# Reshaping a minibinder for a Bacilli Fe-S oxidoreductase

The starting design is an 88-residue minibinder that lays its β-sheet and second helix against an Fe-S oxidoreductase from Bacilli.

Target sequence: MHVEIHEGVKDWIRSKGNQLTVQLLEVKGCCAPDIQELVVLPRKPKNVQNYREFTIDDLFVYVQTPIAMKEKLVLQLKGFGIFKTVIARVQ

Starting binder: GLSIDEFEEELKKFLSKYDFTAEYDEDNPDFVFTDKENRLRVYVEFDDDGSVLVIFIDDNGDYLVMYAKSPEEALREVKKVVEDYLNQ

Modelled complex:
């Protein structure tokens, strides 16, 4: 897997402690649609054995093993109202 | 400090103003809340060191991840994000 990091993302990760986890969030809805979203967490995963580790400069990016089988991971900044976060896309 | 039970009660009280309902997630998270119109979902997970992970997910599939060092911080930040998102 190739990891592509867009402008501002490295600084965002550094501001959160140099650790990033990419995983699938699955939430079953009772009265609302299910959530199946690829999420980015500013932390080291608890079960590191389920993740592939990438070292990029001084940053550690952990990608959940099934997701790491994709060809490319793109990390980019995105707005959420007045807030900013990092989102992940796989190709 | 604020206990997990106190955090849950305060969060539920706050979210009731916006008609949020709690949803059950069998796999991992402690709390999942969704507003009545399915515009915003709030996922909350507690860590063993007292830190709190909060994920906000909107109806476009966009999300905001927040990592608070305490339940008190998490509650304050959740209130800010929910009020900003739903009162626009």
């Amino acid at each position: 897997m190739h990891v592509e990091i867009h402008e501002g993302v490295k600084d965002w990760i550094r501001s959160k402690g140099n650790q990033l986890t990419v995983q699938l969030l699955e939430v079953k809805g009772c009265c609302a649609p299910d959530i199946q979203e690829l999420v980015v967490l500013p932390r080291k995963p608890k079960n590191v054995q389920n993740y592939r580790e990438f070292t990029i400069d001084d940053l550690f990016v952990y990608v959940q093993t099934p997701i790491a089988m994709k060809e490319k991971l793109v990390l980019q900044l995105k707005g959420f109202g007045i807030f900013k976060t990092v989102i992940a896309r796989v190709q | 400090g604020l206990s997990i039970d106190e955090f849950e009660e305060e969060l539920k009280k706050f979210l009731s103003k916006y008609d949020f309902t709690a949803e059950y997630d069998e796999d991992n998270p402690d709390f999942v809340f969704t507003d009545k119109e399915n515009r915003l979902r709030v996922y909350v997970e507690f860590d063993d060191d007292g830190s709190v992970l909060v994920i906000f997910i909107d109806d476009n599939g966009d999300y905001l991840v927040m990592y608070a060092k305490s339940p008190e911080e998490a509650l304050r930040e959740v209130k800010k994000v929910v009020e900003d998102y739903l009162n626009q």

The binder's third strand reaches the target's Leu25, Val27, Ile35, Arg43 and Lys46. Its fifth strand hydrogen-bonds to the target backbone, and its second helix rests on the target loop bearing Phe80 and Phe83. All structures and binding outcomes here are computer predictions, not measurements.

## Glu23Asp + Tyr63His + Tyr67Ile + Asp84Ala

The first variant is predicted to be an improved binder and becomes the running best. Glu23 only grazed the target, whereas the shorter Asp hydrogen-bonds to the backbone of target Cys30, Cys31 and Ala32. Ile67 settles against target Pro42 and Arg43, and Ala84 removes a charge beside target Ile82 and Phe83. His63 stays on target Val39 and Ile87 with altered backbone bonds. Any of these could contribute.

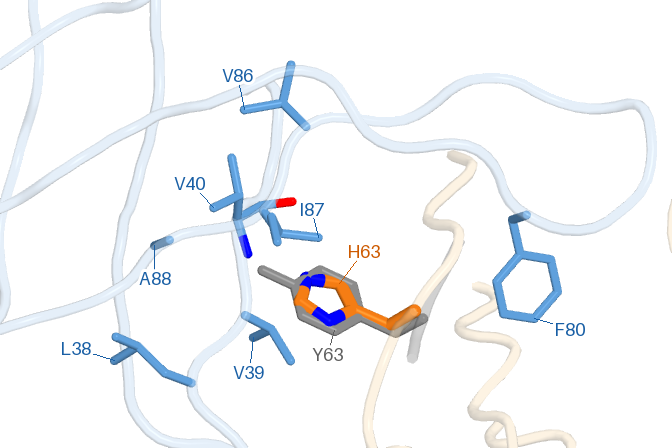
Tyr63His near target Val39, Val40 and Ile87, with the old side chain gray, the new one orange and target residues blue. Throughout, dashed lines are the polar contacts of just the one model drawn; only those that persist from model to model count as bonds in the text.

## Asp30His + His63Met

This pair registers a predicted gain and is carried forward. Binder residue 30, previously out of contact, now brushes target Val27. Met63 gives up a hydrogen bond to target Val40 but lies across Leu25, Glu37 and Val39. A flexible, nonpolar chain may suit this largely hydrophobic face.

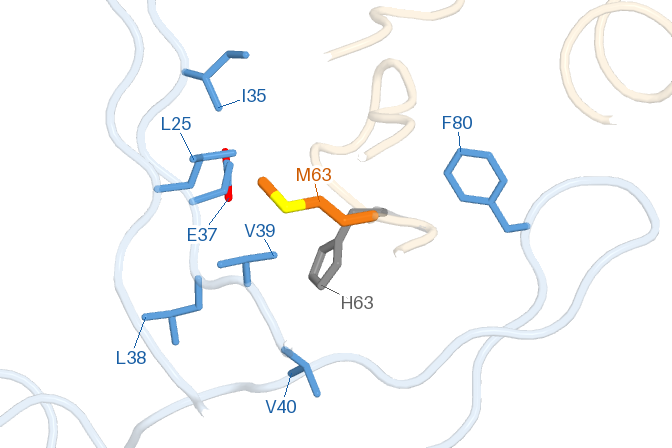
His63Met with target Leu25, Glu37 and Val39.

## Asp23Asn + Met63Ile + Val65Glu + Lys80Ala

The predicted call here is reduced binding, so the running best stands. Asn23 loses the backbone bonds to the target's cysteine loop, and Ile63 no longer reaches target Leu25. Glu65 adds hydrogen bonds to target Val40 and Thr85, but puts a charge beside Leu41. Binder position 80 makes no steady contact either way.

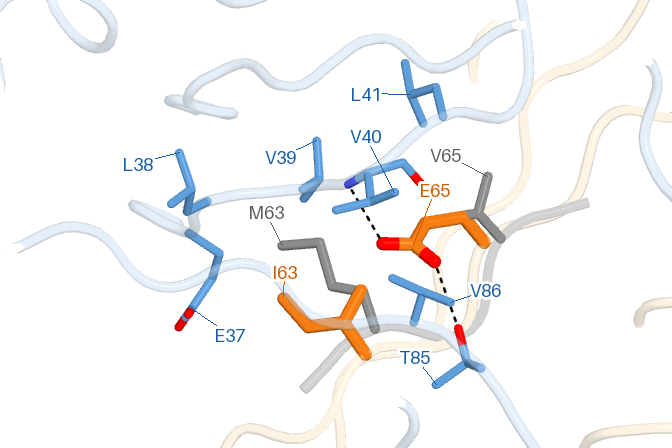
Met63Ile and Val65Glu with target Glu37, Val39, Val40, Leu41 and Thr85.

## Phe31Leu + Asp47Glu

The bottom line is improved predicted binding, and both substitutions stay. Asp47 formed a salt bridge with target Lys46, and the longer Glu reaches Arg43 as well. That is the likeliest explanation, although binder residue 31 could act indirectly despite making no steady contact.

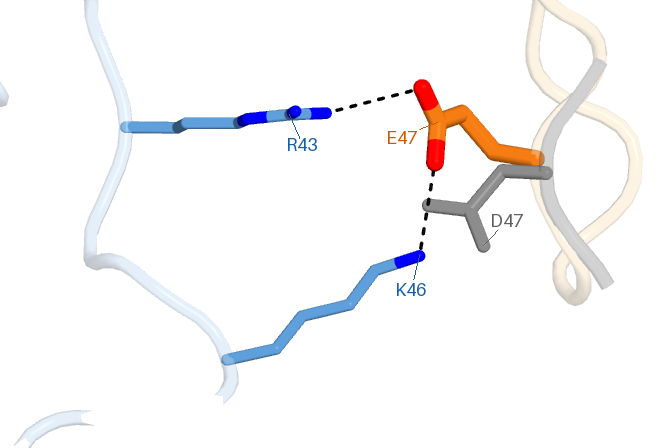
Asp47Glu with target Arg43 and Lys46.

## Asp23Glu + Ile57Phe

Built into the running best, these substitutions loosen predicted binding and are dropped. Glu23 touches target Ala32 but loses Asp's backbone hydrogen bonds, suggesting that length matters as well as charge. Phe57 adds target Glu37 to the existing Ile35 contact, while binder Met63 slips off target Leu25.

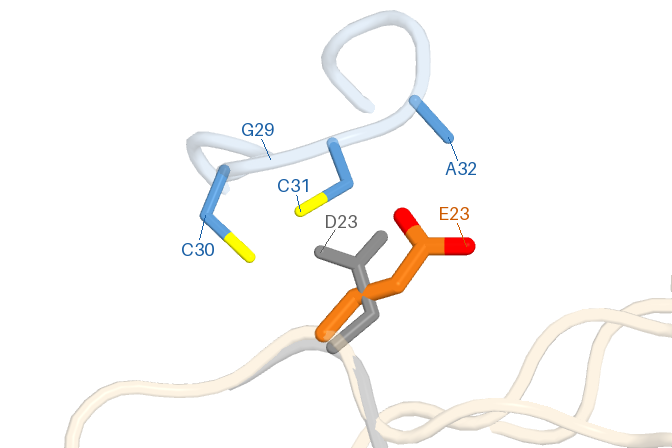
Asp23Glu with the target loop from Gly29 to Ala32.

## Arg41Tyr + Tyr85Arg

This variant comes out as a severely impaired binder in the prediction. Arg41 had bonded to the backbone of target Pro33 and leaned on Ile35, while Tyr85 covered target Phe80 and Gly81. The model cannot place the new variant reliably, so its contacts are unknown. Losing arginine's hydrogen bond or putting charge by a nonpolar loop could each be costly.

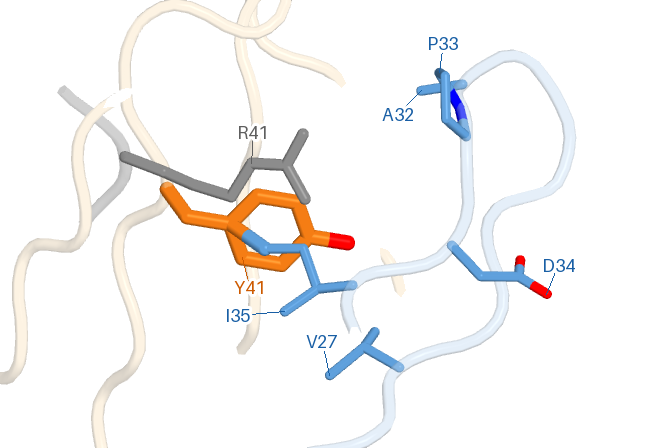
The site of Arg41Tyr, with target Pro33, Asp34 and Ile35.

## Ile57Leu + Asp62Leu

The verdict is a predicted gain, making this the running best. Leu57 keeps target Ile35 and adds Glu37. Leu62 surrenders a salt bridge with target Lys78, but keeps a backbone bond to that residue and nestles among Val39, Thr85 and Ile87. Covering this patch may be worth more than the ion pair.

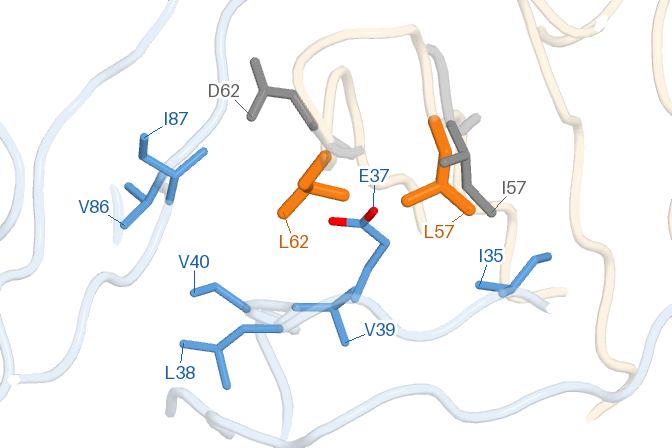
Asp62Leu and Ile57Leu with target Ile35, Glu37, Val39 and Ile87.

## Val32Ile + Leu64Phe

These substitutions do essentially nothing to predicted binding and are not kept. Ile32 firms up glancing contacts with target Val27 and Ile35, and Phe64 touches target Lys84 as well as Phe83. Losses at binder Asn60 and Leu62 may offset the extra packing.

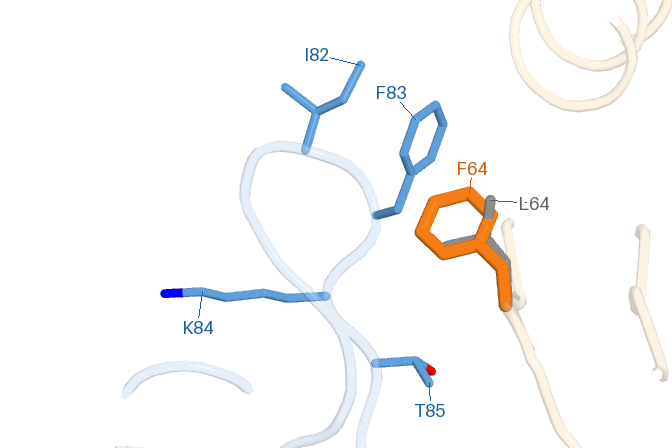
Leu64Phe with target Phe83 and Lys84.

## Asp23Trp + Tyr85Leu

The upshot is poorer predicted binding, and the running best is unchanged. Trp23 spreads over the target from Val27 to Ala32, but without Asp's backbone hydrogen bonds. Leu85 still meets target Phe83, while binder Arg41 loses its bond to target Pro33. Broader contact seems a poor substitute for well-placed polar groups here.

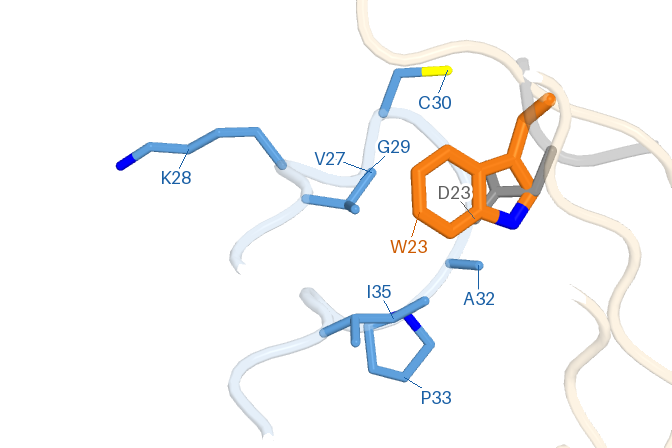
Asp23Trp with target Val27, Lys28, Gly29, Cys30 and Ala32.

## Asp23Glu + Leu57His

Added to the running best, this pair sharply weakens predicted binding and is discarded. Glu23 again misses the backbone bonds, touching only target Cys30. His57 hydrogen-bonds to target Glu37 but sets a polar ring against Ile35. Binder packing on target Leu41 and Phe83 also thins, suggesting a wider disturbance.

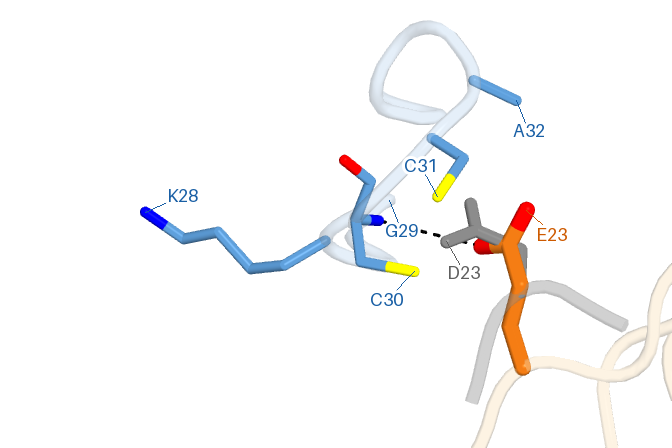
Asp23Glu with target Gly29, Cys30, Cys31 and Ala32.

## Asn60Pro + Met63His

This variant is predicted to be a much poorer binder and is set aside. Asn60's backbone bond to target Lys78 disappears with proline, which has no amide hydrogen to donate. Met63, which rests on target Phe83 in the running best, gives way to a His that bonds to target Glu37 and touches Ile87. Binder Leu62 also loses target Val39.

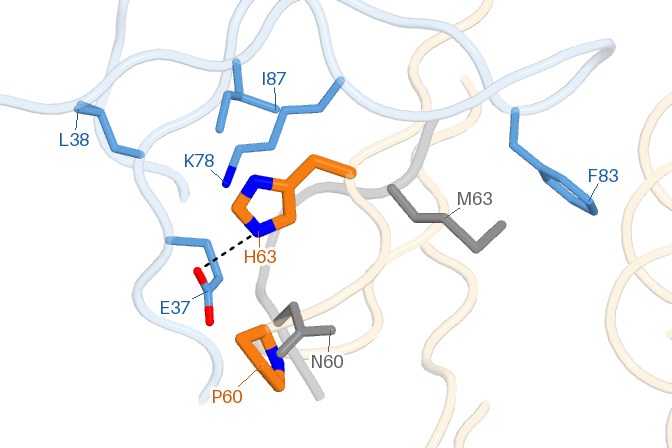
Met63His and Asn60Pro with target Glu37, Lys78, Phe83 and Ile87.

## Val32Ile + Lys80Ala

The prediction is neutral, so neither substitution is adopted. Ile32 again sits more snugly on target Val27 and Ile35, with no net benefit. Binder residue 80 stays clear of the target, and both positions appear to tolerate these changes.

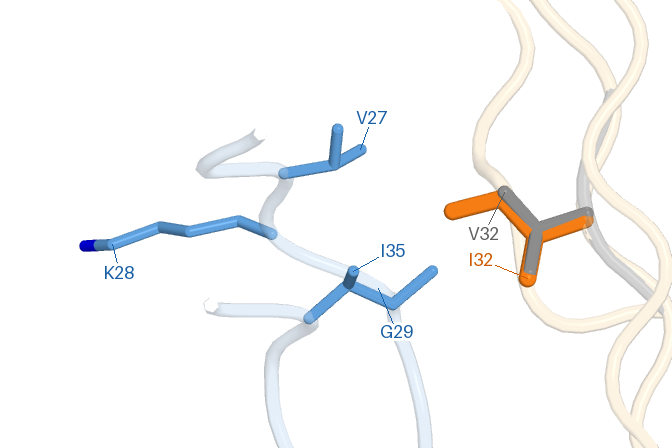
Val32Ile with target Val27 and Ile35.

## Met63His + Lys80Ala

The predicted call is greatly reduced binding, and the variant is dropped. His63 leaves target Phe83 for Val39, Val40 and Ile87, while binder Glu45, Ile55 and Asn60 lose contacts. Since Lys80Ala was tolerated alongside Val32Ile, histidine is the likely cause. It featured in the first improvement, but there it replaced Tyr and came with other substitutions.

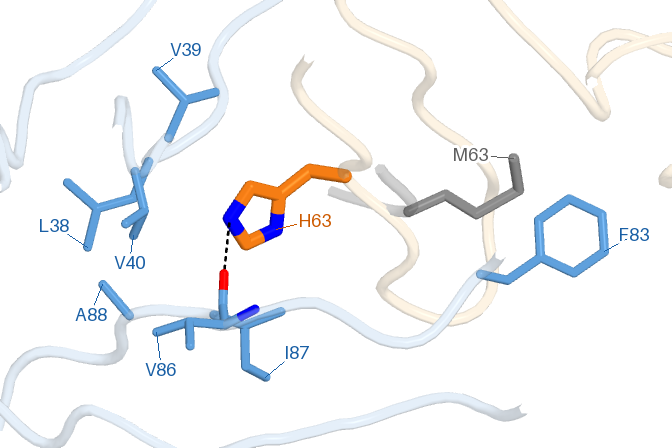
Met63His with target Val39, Val40, Phe83 and Ile87.

## Asp23Asn + Tyr43Met + Glu47Leu + Gly61Val

The result is far poorer predicted binding, and nothing is kept. No dependable complex emerges, so only the old contacts offer clues. Asp23 held the target's cysteine loop, Tyr43 covered target Leu25 and Val27, and Glu47 paired with target Arg43 and Lys46. Val61 also adds bulk to a binder loop. The blame cannot be divided.

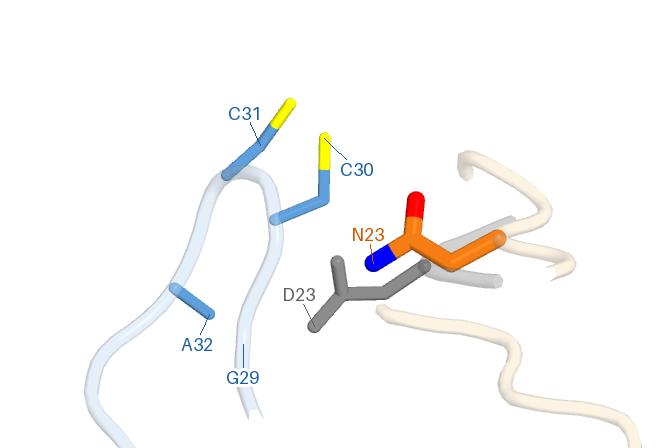
The site of Asp23Asn, with target Gly29, Cys30, Cys31 and Ala32.

## Glu45Leu + Gln88Lys

Introduced into the running best, these substitutions loosen predicted binding and are left behind. Leu45 cannot form Glu's salt bridges with target Arg43 and Lys46, and meets Val27 instead. The binder shifts, with its Tyr43 taking over target Pro33 and Ile35 from Arg41. Residue 88 loses only a faint touch on target Phe83, so Glu45 seems the more important anchor.

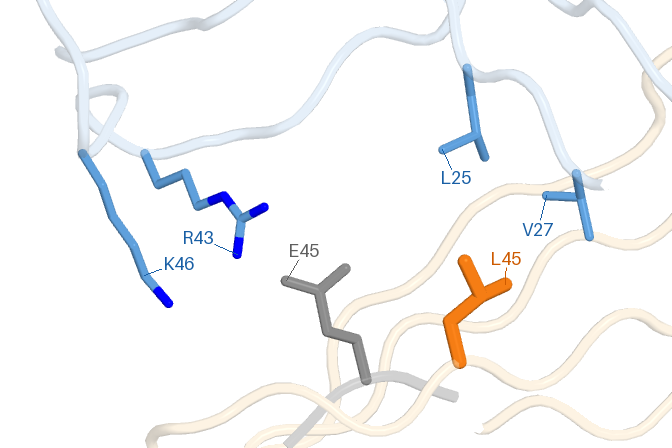
Glu45Leu with target Leu25, Val27, Arg43 and Lys46.

## Tyr43His + Leu57Val

This variant is predicted to be a badly impaired binder and is not retained. Its placement is too uncertain to read. Both new side chains are smaller, and may cover less of the surface that Tyr43 found on target Leu25 and Val27 and Leu57 on Ile35 and Glu37.

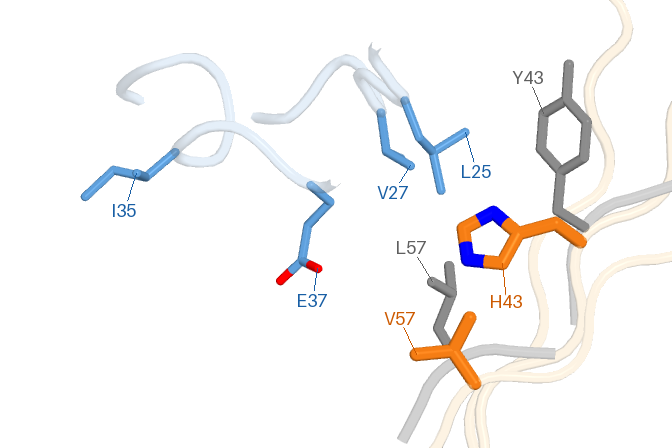
The sites of Tyr43His and Leu57Val, with target Leu25, Val27, Ile35 and Glu37.

## Leu53His + Leu57Phe

The verdict is a large predicted loss, leaving the running best in place. His53 abandons target Leu41 for Arg43. Phe57 extends its reach to target Leu25 and Val39, but binder Asn60, Leu62 and Met63 lose their holds on target Lys78, Thr85 and Phe83, respectively. Lost hydrophobic packing and crowding by the larger ring are both plausible.

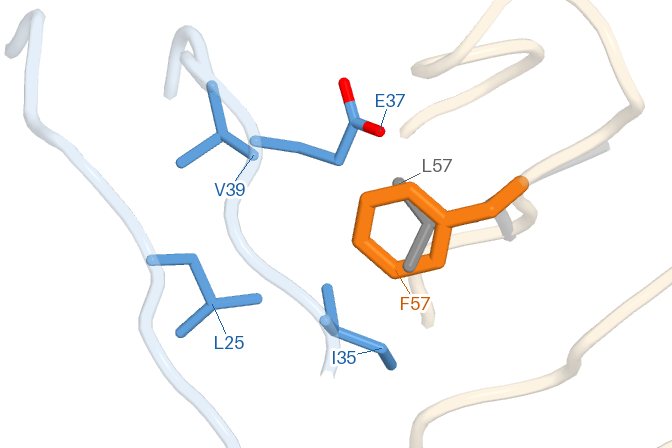
Leu57Phe with target Leu25, Ile35, Glu37 and Val39.

## The final design

The overall best is the variant that added Ile57Leu + Asp62Leu. It also carries Glu23Asp, Asp30His, Phe31Leu, Asp47Glu, Tyr63Met, Tyr67Ile and Asp84Ala. It is predicted to bind far better than the starting design, with a confidently modelled interface.

Final binder: GLSIDEFEEELKKFLSKYDFTADYDEDNPHLVFTDKENRLRVYVEFEDDGSVLVIFLDDNGLMLVMIAKSPEEALREVKKVVEAYLNQ

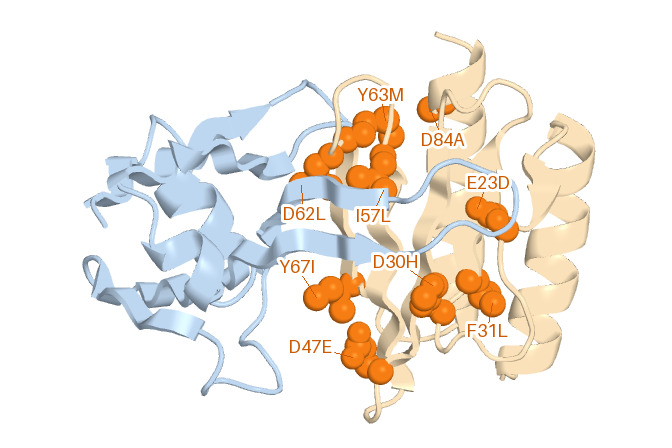
The final complex, with the target pale blue, the binder pale orange and side chains that differ from the start as orange spheres.

## What this target wants

The predictions favor a nonpolar center with precise polar anchors around it, though substitutions always came in groups and individual roles are inferred. Among the anchors, binder Asp23 suits the backbone of the target's cysteine loop, and Arg41 bonds to target Pro33. Binder Glu45 and Glu47 supply long acidic side chains for target Arg43 and Lys46, while the backbone at binder positions 60 and 62 holds target Lys78.

In the center, the favored binder residues are Tyr43 over target Leu25 and Val27, Leu57 on Ile35, and Leu62 among Val39, Thr85 and Ile87. The binder's aliphatic Leu53, Ile55, Val65 and Ile67 cover the target from Leu41 to Arg43. Its Met63, Leu64, Ala84 and Tyr85 gather around target Phe83.

The predictions argue against replacing binder Asp23, removing the acids at 45 and 47, or swapping Met63 for histidine. Variants with His, Val or Phe at 57 also fare worse in the model, and extra bulk at 32 and 64 brings no predicted benefit.